# Minibinder swaps against cingulin

The target is cingulin from Streptococcus ferus, possibly a single domain of it.

Target sequence: MDQFDVIQSDIHQQELALEALEAAFYSDKRTLEEDFHALEAQRMALSHLYDEFGSLCYDFSRRDDCDSQTYRHFIGLLDTYTEVTEYAFHKQLNLMNEKEDAFTAAYHRQRSDMEDQLAVSYHERRKMALDMEEERCRFY

Starting binder: MSKEKKKKKDGKPEKEIEKVVKDILKLIAKKKKDGDLAKKVIEIIKDAIKALRNGDFDKDAIRRNLMKIFNLFMDLKKK

Co-folded model of the target and the binder:
């Protein structure tokens, strides 16, 4: 394999590695988006559950000899569960944002390093091609 | 994915939980029920709150938890 074939092969491998890095980054982004949607769906399911129990409690307060204190205390509990659920959701969302920031920063650093190396390889190929053209002109 | 920043609410969920627990203790005492019922209700609430705080959003577990508490409240209603 001559030296020009070697540099062409190196460039091709560097280009494939860059494509692979990019594909992995967008796969990671898609996975995180799926995790967010799953978390939001769980939050909504719990919100609906709390509404169901609120309705159940109201129905029983109308049918039975239930005093207003018992009803109010159970509704207060549902409000507390709602508040804790919202707090925990936002905490998890912040962790997901931190995770996205971390892998995005890592991607940009790795990509920049690979692009710098590829630029050096392109420059070497261009110089090699110019040297070959210059030698051809000397003989002809 | 958009970034959201919330104002810090240190210890707010813990204080709201303590208020709910205190109010339930008052209700049970007002209905002249024994302390074993109060202890059961408080432990059920604490277990669910701990799971939620850790991000364990298991709807079926929370449903079972709330149903136990609701049934215990309905036993108070019988008197």
């Amino acid at each position: 394999m001559d030296q020009f074939d070697v540099i062409q092969s190196d460039i091709h491998q560097q280009e494939l590695a860059l494509e692979a890095l990019e594909a992995a980054f967008y796969s990671d982004k898609r996975t995180l988006e799926e995790d967010f949607h799953a978390l939001e769906a769980q939050r909504m399911a719990l919100s609906h559950l709390y509404d169901e129990f609120g309705s159940l409690c109201y129905d029983f307060s109308r049918r039975d000899d239930c005093d207003s204190q018992t009803y109010r205390h159970f509704i207060g509990l549902l409000d507390t569960y709602t508040e804790v659920t919202e707090y925990a959701f936002h905490k998890q969302l912040n962790l997901m944002n931190e995770k996205e920031d971390a892998f995005t920063a890592a991607y940009h650093r790795q990509r920049s390093d690979m692009e710098d190396q590829l630029a050096v390889s392109y420059h070497e190929r261009r110089k090699m091609a110019l040297d070959m053209e210059e030698e051809r002109c000397r003989f002809y | 994915m958009s970034k959201e920043k919330k104002k810090k609410k240190d210890g707010k969920p813990e204080k709201e939980i303590e208020k709910v627990v205190k109010d339930i203790l008052k209700l049970i005492a007002k209905k002249k029920k024994d302390g074993d019922l109060a202890k059961k209700v408080i432990e059920i609430i604490k277990d669910a709150i701990k799971a939620l705080r850790n991000g364990d959003f298991d709807k079926d577990a929370i449903r079972r938890n709330l149903m136990k508490i609701f049934n215990l409240f309905m036993d108070l209603k019988k008197k």

The structures and binding effects described here all come from computation, not from measurement.

## The F57 loop and helix 3

The first candidate combines L52N and F57L. Binder L52 rests against target V84, while F57 reaches from a loop to the target's L39, Q42, L46, A88 and F89. With these swaps, predicted binding drops sharply, and no reliable bound arrangement emerges. Both swaps remove nonpolar surface from a largely hydrophobic contact, so either could be responsible.

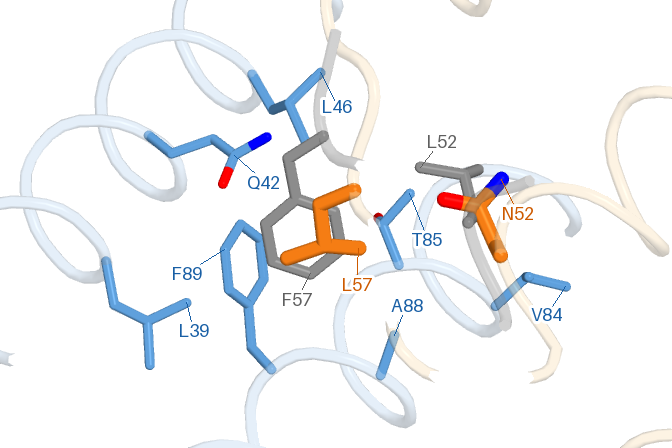
F57L and L52N near target L46, V84 and F89, with old side chains in gray, new ones in orange and target residues in blue. These views use one predicted model apiece and draw its polar contacts as dashes; some don't hold up in repeat predictions, and the text doesn't count them.

Back on the starting design, F57S comes with F73M, which replaces a ring lying against target T70, H73 and F74. Predicted target engagement is greatly reduced, again without a dependable complex. Serine probably leaves F57's site mostly empty, though losing the F73 ring may matter too.

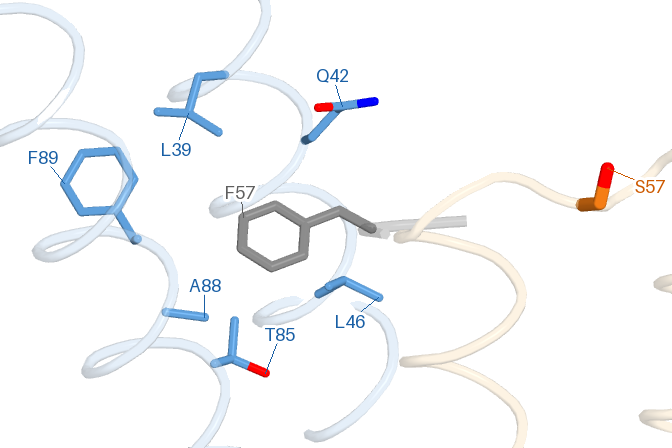
F57S, overlaid on the earlier design's pose, near target L39, L46 and F89.

Next are I49W and K59M. Binder I49 contacts target Y81 and V84, and K59 only grazes target A45, L46 and L49. With both present, the modelled hold stays about the same. W49 adds target L77 and T80, and M59 settles against the residues lysine grazed. There seems to be room here, but the extra contact brings no clear gain, so the starting design stays.

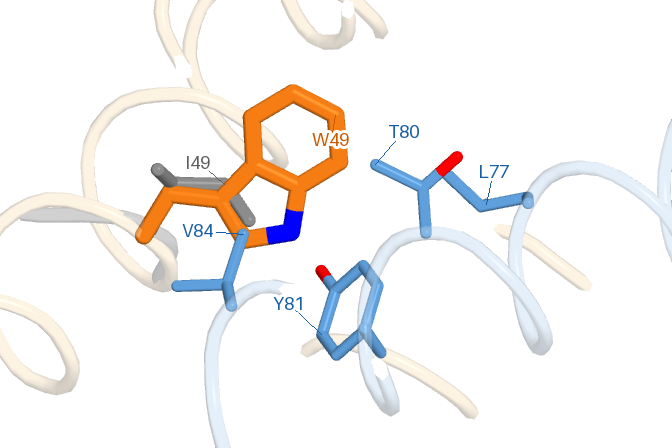
I49W beside target L77, T80, Y81 and V84.

## Helix 4 and the target's aromatic patch

This candidate pairs I17Y with L66Y. Binder I17 brushes target T80 and V84, whereas L66 sits among target Y50, F53, L78 and Y81. The predicted complex is far weaker, with no trustworthy placement. A bulky tyrosine with a polar tip may not fit such enclosed surroundings at 66, but I17Y could also contribute.

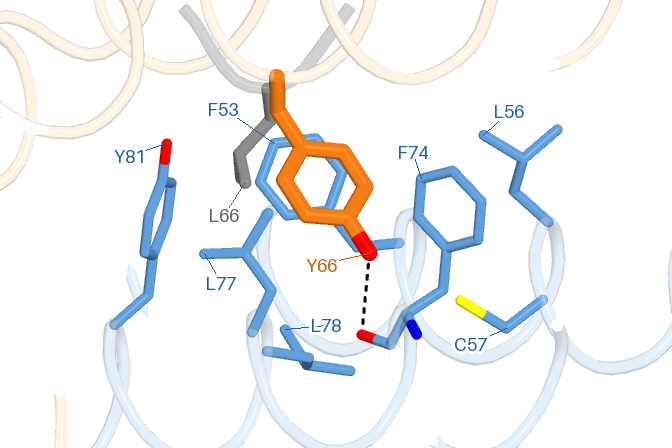
L66Y among target F53, F74, L78 and Y81.

L66T changes the same leucine, alongside N65L, which replaces an asparagine hydrogen-bonded to target Y81. Expected affinity decreases steeply, and the binding mode becomes uncertain. Leucine's side chain cannot make that hydrogen bond, and the shorter, more polar threonine likely underfills the neighboring site.

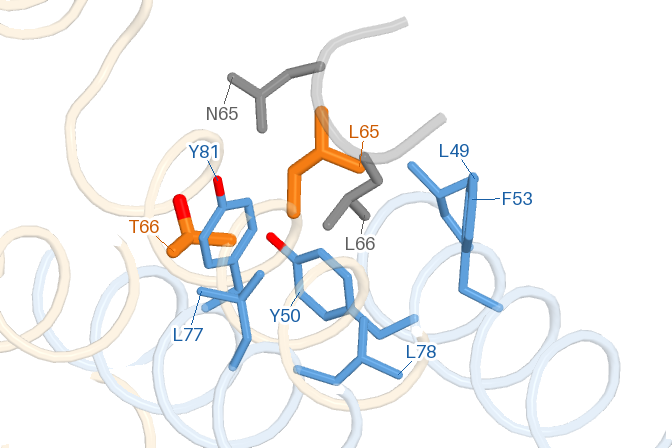
L66T and N65L, overlaid on the earlier design's pose, near target Y50, F53 and Y81.

Now F57H changes the loop residue facing target L46 and F89, and F70W changes a ring contacting target L56, C57, F60 and F74. If both are applied, binding is predicted to go far down, leaving no convincing complex. Aromaticity alone appears insufficient: histidine is smaller and more polar, and tryptophan may be too large.

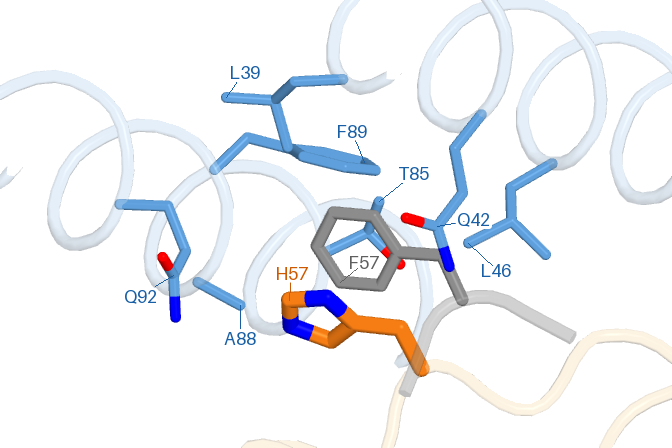
F57H near target L39, Q42, L46 and F89.

K6Y replaces a residue with no persistent target contact, and L66I revisits the leucine beside target F53 and Y81. Modelled engagement is much reduced, and the binder finds no settled position. L66I is the likelier cause, though it isn't tested alone. Isoleucine matches leucine in size but branches nearer the backbone, so shape may matter here.

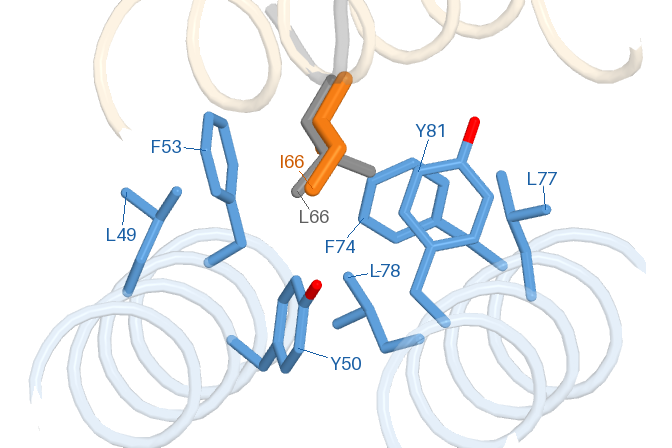
L66I among target Y50, F53, L78 and Y81.

The following candidate carries I62V and N65F. Binder I62 touches target L46, L49 and Y81, and N65 hydrogen-bonds to that same tyrosine. The predicted hold loosens drastically, with no credible docking. Valine shortens a hydrophobic contact while phenylalanine trades a polar partner for bulk, and both plausibly disturb the fit around target Y81.

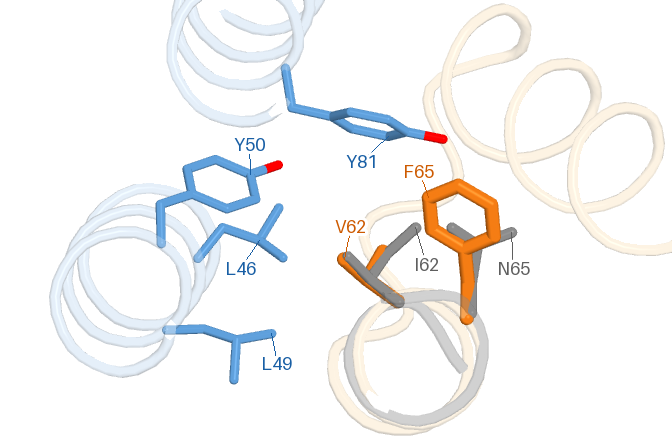
I62V and N65F near target L46, L49 and Y81.

## The loop and helix 4 together

G55A changes a loop glycine that just reaches target Q92, and M67Q changes a methionine lying on target F53. When they are introduced, the computed complex is far tighter. A55 now makes a steady contact with target Q92, while Q67 keeps the F53 contact. Alanine may also stiffen the loop carrying F57, and glutamine may suit a partly exposed spot, but the contacts hardly explain so large a gain. Both swaps carry forward in the best design so far.

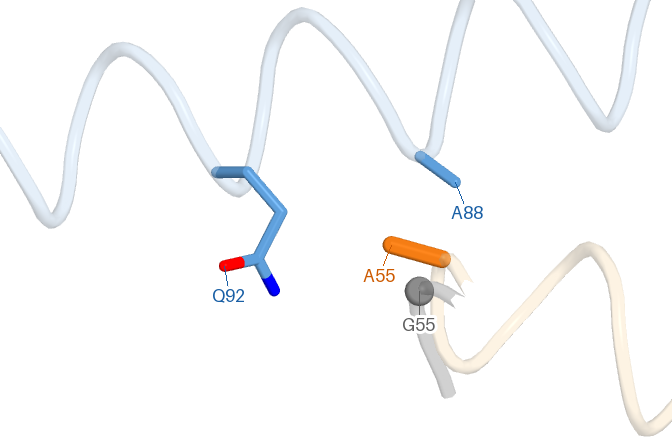
G55A beside target A88 and Q92.

On that design come L52D and K77A. Binder L52 now leans on target Y81, and K77 forms a salt bridge with target D65. Predicted affinity decreases greatly. D52 touches target V84 instead, and A77 contacts target T70 and makes a backbone hydrogen bond with target D67. The salt bridge disappears, as do A55's contact with target Q92 and N65's bond to target Y81. Burying an acid and removing a charge pair could each be costly.

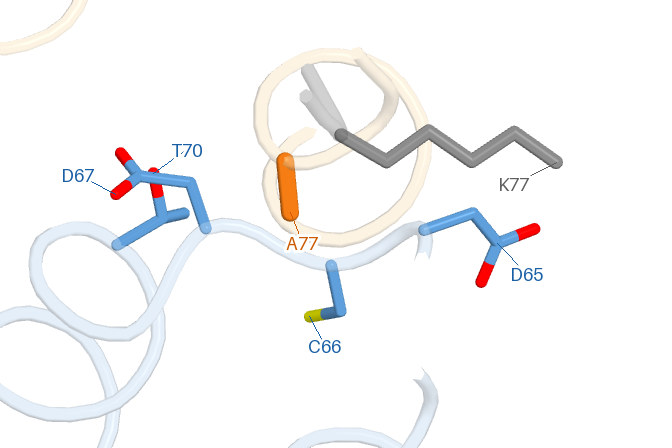
K77A near target D65, C66, D67 and T70.

K12N alters a loop residue without a lasting target contact. It comes with F57Q, at a ring whose contacts now also include target R43 and T85. With this pair, binding is expected to fall a long way, and no reliable complex forms in the model. F57Q is the natural suspect, since a polar amide is a poor substitute for a broad hydrophobic ring.

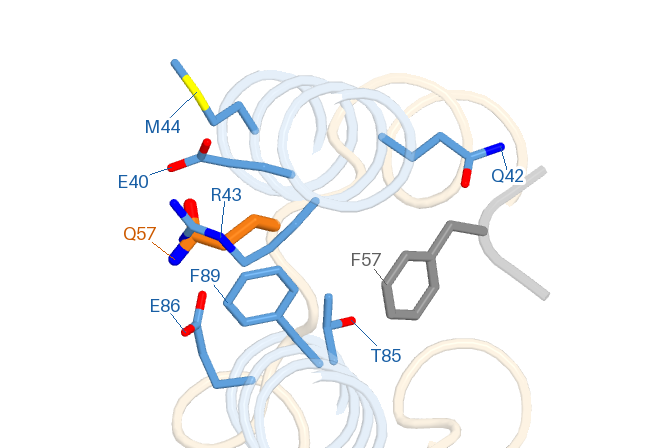
F57Q, overlaid on the earlier design's pose, near target Q42, R43, T85 and F89.

Q67E changes the glutamine on target F53, and L76G removes a side chain that skims target T70. Predicted engagement is reduced relative to the best design so far. E67 still touches target F53, but G76 makes no steady contact. Although L66 gains target L49, F70 loses target F53, and the salt bridges from K31 to target D67 and K77 to target D65 vanish. Glycine may loosen the helix, or the added negative charge may suit this acidic target poorly.

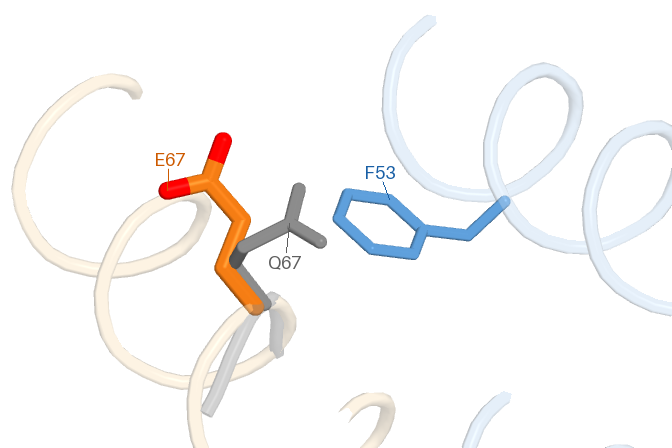
Q67E beside target F53.

## Helix 2 and its neighbors

Here the swaps are I24L and I44S. Binder I24 lies against target H73 and L77, and I44 only lightly meets target Y81. The modelled hold loosens greatly. Neither replacement keeps a steady target contact, although L66 picks up target L49. The isoleucines may also brace the binder's own helices, which could explain a loss this large.

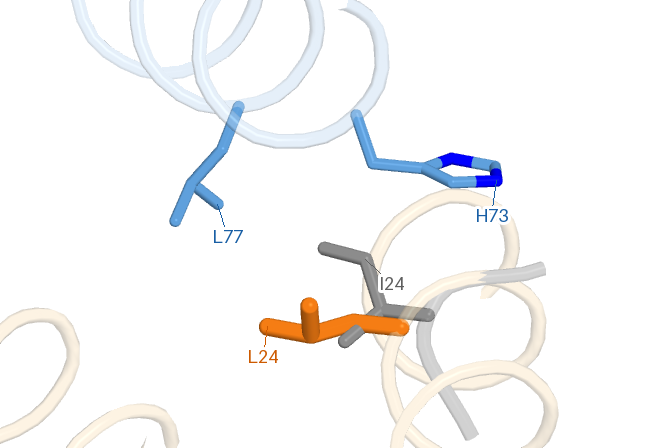
I24L near target H73 and L77.

The next candidate has L27F and I69L. Binder L27 contacts target T70 and H73, and I69 contacts target F74 and L77. The predicted complex is tighter. F27 extends to target Q69, while L69 keeps only target L77. Elsewhere, L66 gains target L49, M74 gains target C66, and K77 hydrogen-bonds to the backbone of target D64. The larger ring may cover its patch better, or L69 may let helix 4 settle. The pair carries forward into the best design so far.

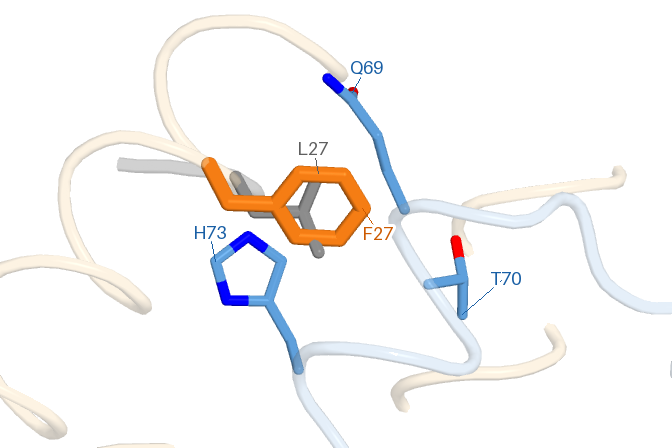
L27F against target Q69, T70 and H73.

## The contacts near target Y87, L46 and F60

P13M replaces a proline touching target Y87, and F57M replaces the loop ring between target L46 and F89. Computed affinity decreases. M13 adds target V84 and D10 gains a hydrogen bond to target Y87, but M74 loses target C66. M57 keeps target Q42, L46, A88 and F89 while losing L39, R43 and T85. Methionine seems to fill this site only partly, although the decline is milder than in the other candidates that change F57.

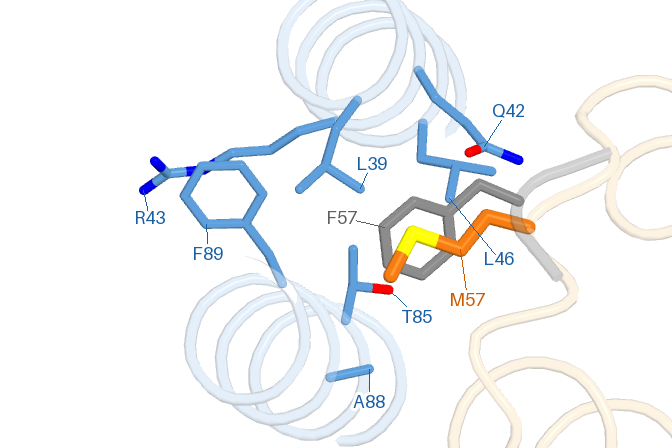
F57M near target L39, R43, L46, T85 and F89.

L52K and K59F change the leucine on target Y81 and the lysine grazing target A45, L46 and L49. If they are applied, predicted binding goes down heavily, and the binder's placement is unresolved. A charge at 52 probably suits its nonpolar surroundings badly, in line with the asparagine and aspartate candidates. A rigid ring at 59 might also crowd a spot that accepted flexible methionine.

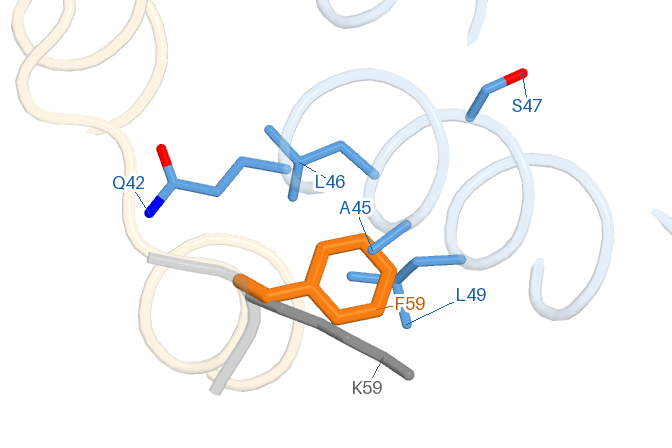
K59F, overlaid on the earlier design's pose, near target A45, L46 and L49.

F27L takes away the ring on target Q69, T70 and H73, and F70L takes away the one on target F53, L56, C57, F60 and F74. Expected engagement is far lower, with no dependable bound structure. Earlier designs docked with leucine at 27, so suspicion falls on F70L. Together with the tryptophan candidate, this suggests that phenylalanine is the size that fits.

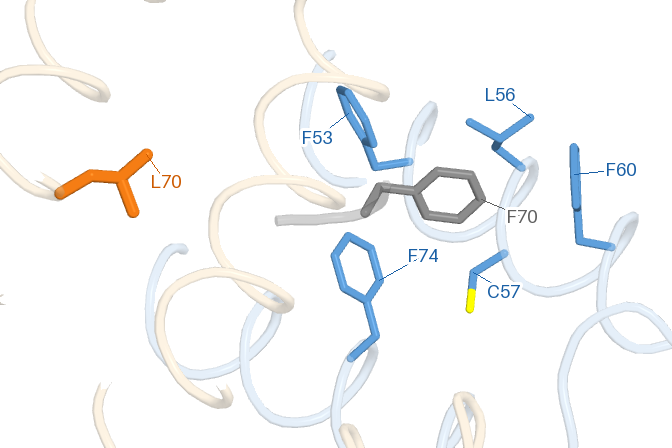
F70L among target F53, L56, C57, F60 and F74.

## What this target wants

The best design overall carries L27F, G55A, M67Q and I69L, and is predicted to bind far better than the start, with a confidently modelled interface.

Final binder: MSKEKKKKKDGKPEKEIEKVVKDILKFIAKKKKDGDLAKKVIEIIKDAIKALRNADFDKDAIRRNLQKLFNLFMDLKKK

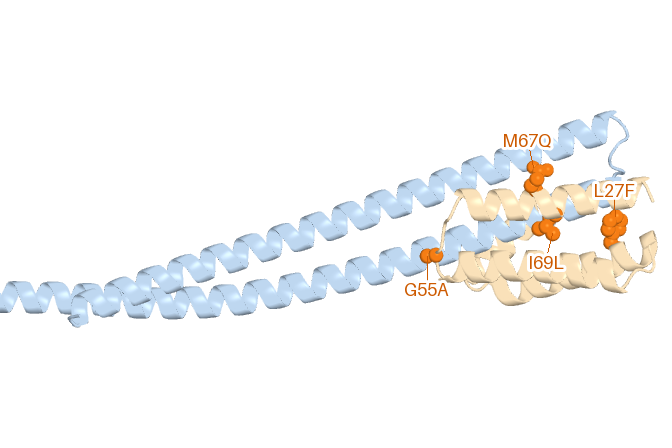
The whole final complex, with the target in pale blue, the binder in pale orange and side chains that differ from the start as orange spheres.

The predictions favor hydrophobic side chains of particular shapes: phenylalanine at binder 57 against target L39, L46 and F89, leucine at 66 among target Y50, F53, L78 and Y81, and phenylalanine at 70 against target F60 and F74. Binder I24, L52, I62 and F73 also look worth keeping. Among the polar contacts, the models favor N65 bonding to target Y81 and lysines at 31 and 77 near the target's acidic D64–D67 loop.

The predicted gains come from alanine at 55 with glutamine at 67, and phenylalanine at 27 with leucine at 69. The models argue against resizing or reshaping 57, 66 or 70, putting polar or charged residues at 52, or adding hydrophobic bulk at 65. Every candidate changes two positions, so these single-residue preferences remain inferences.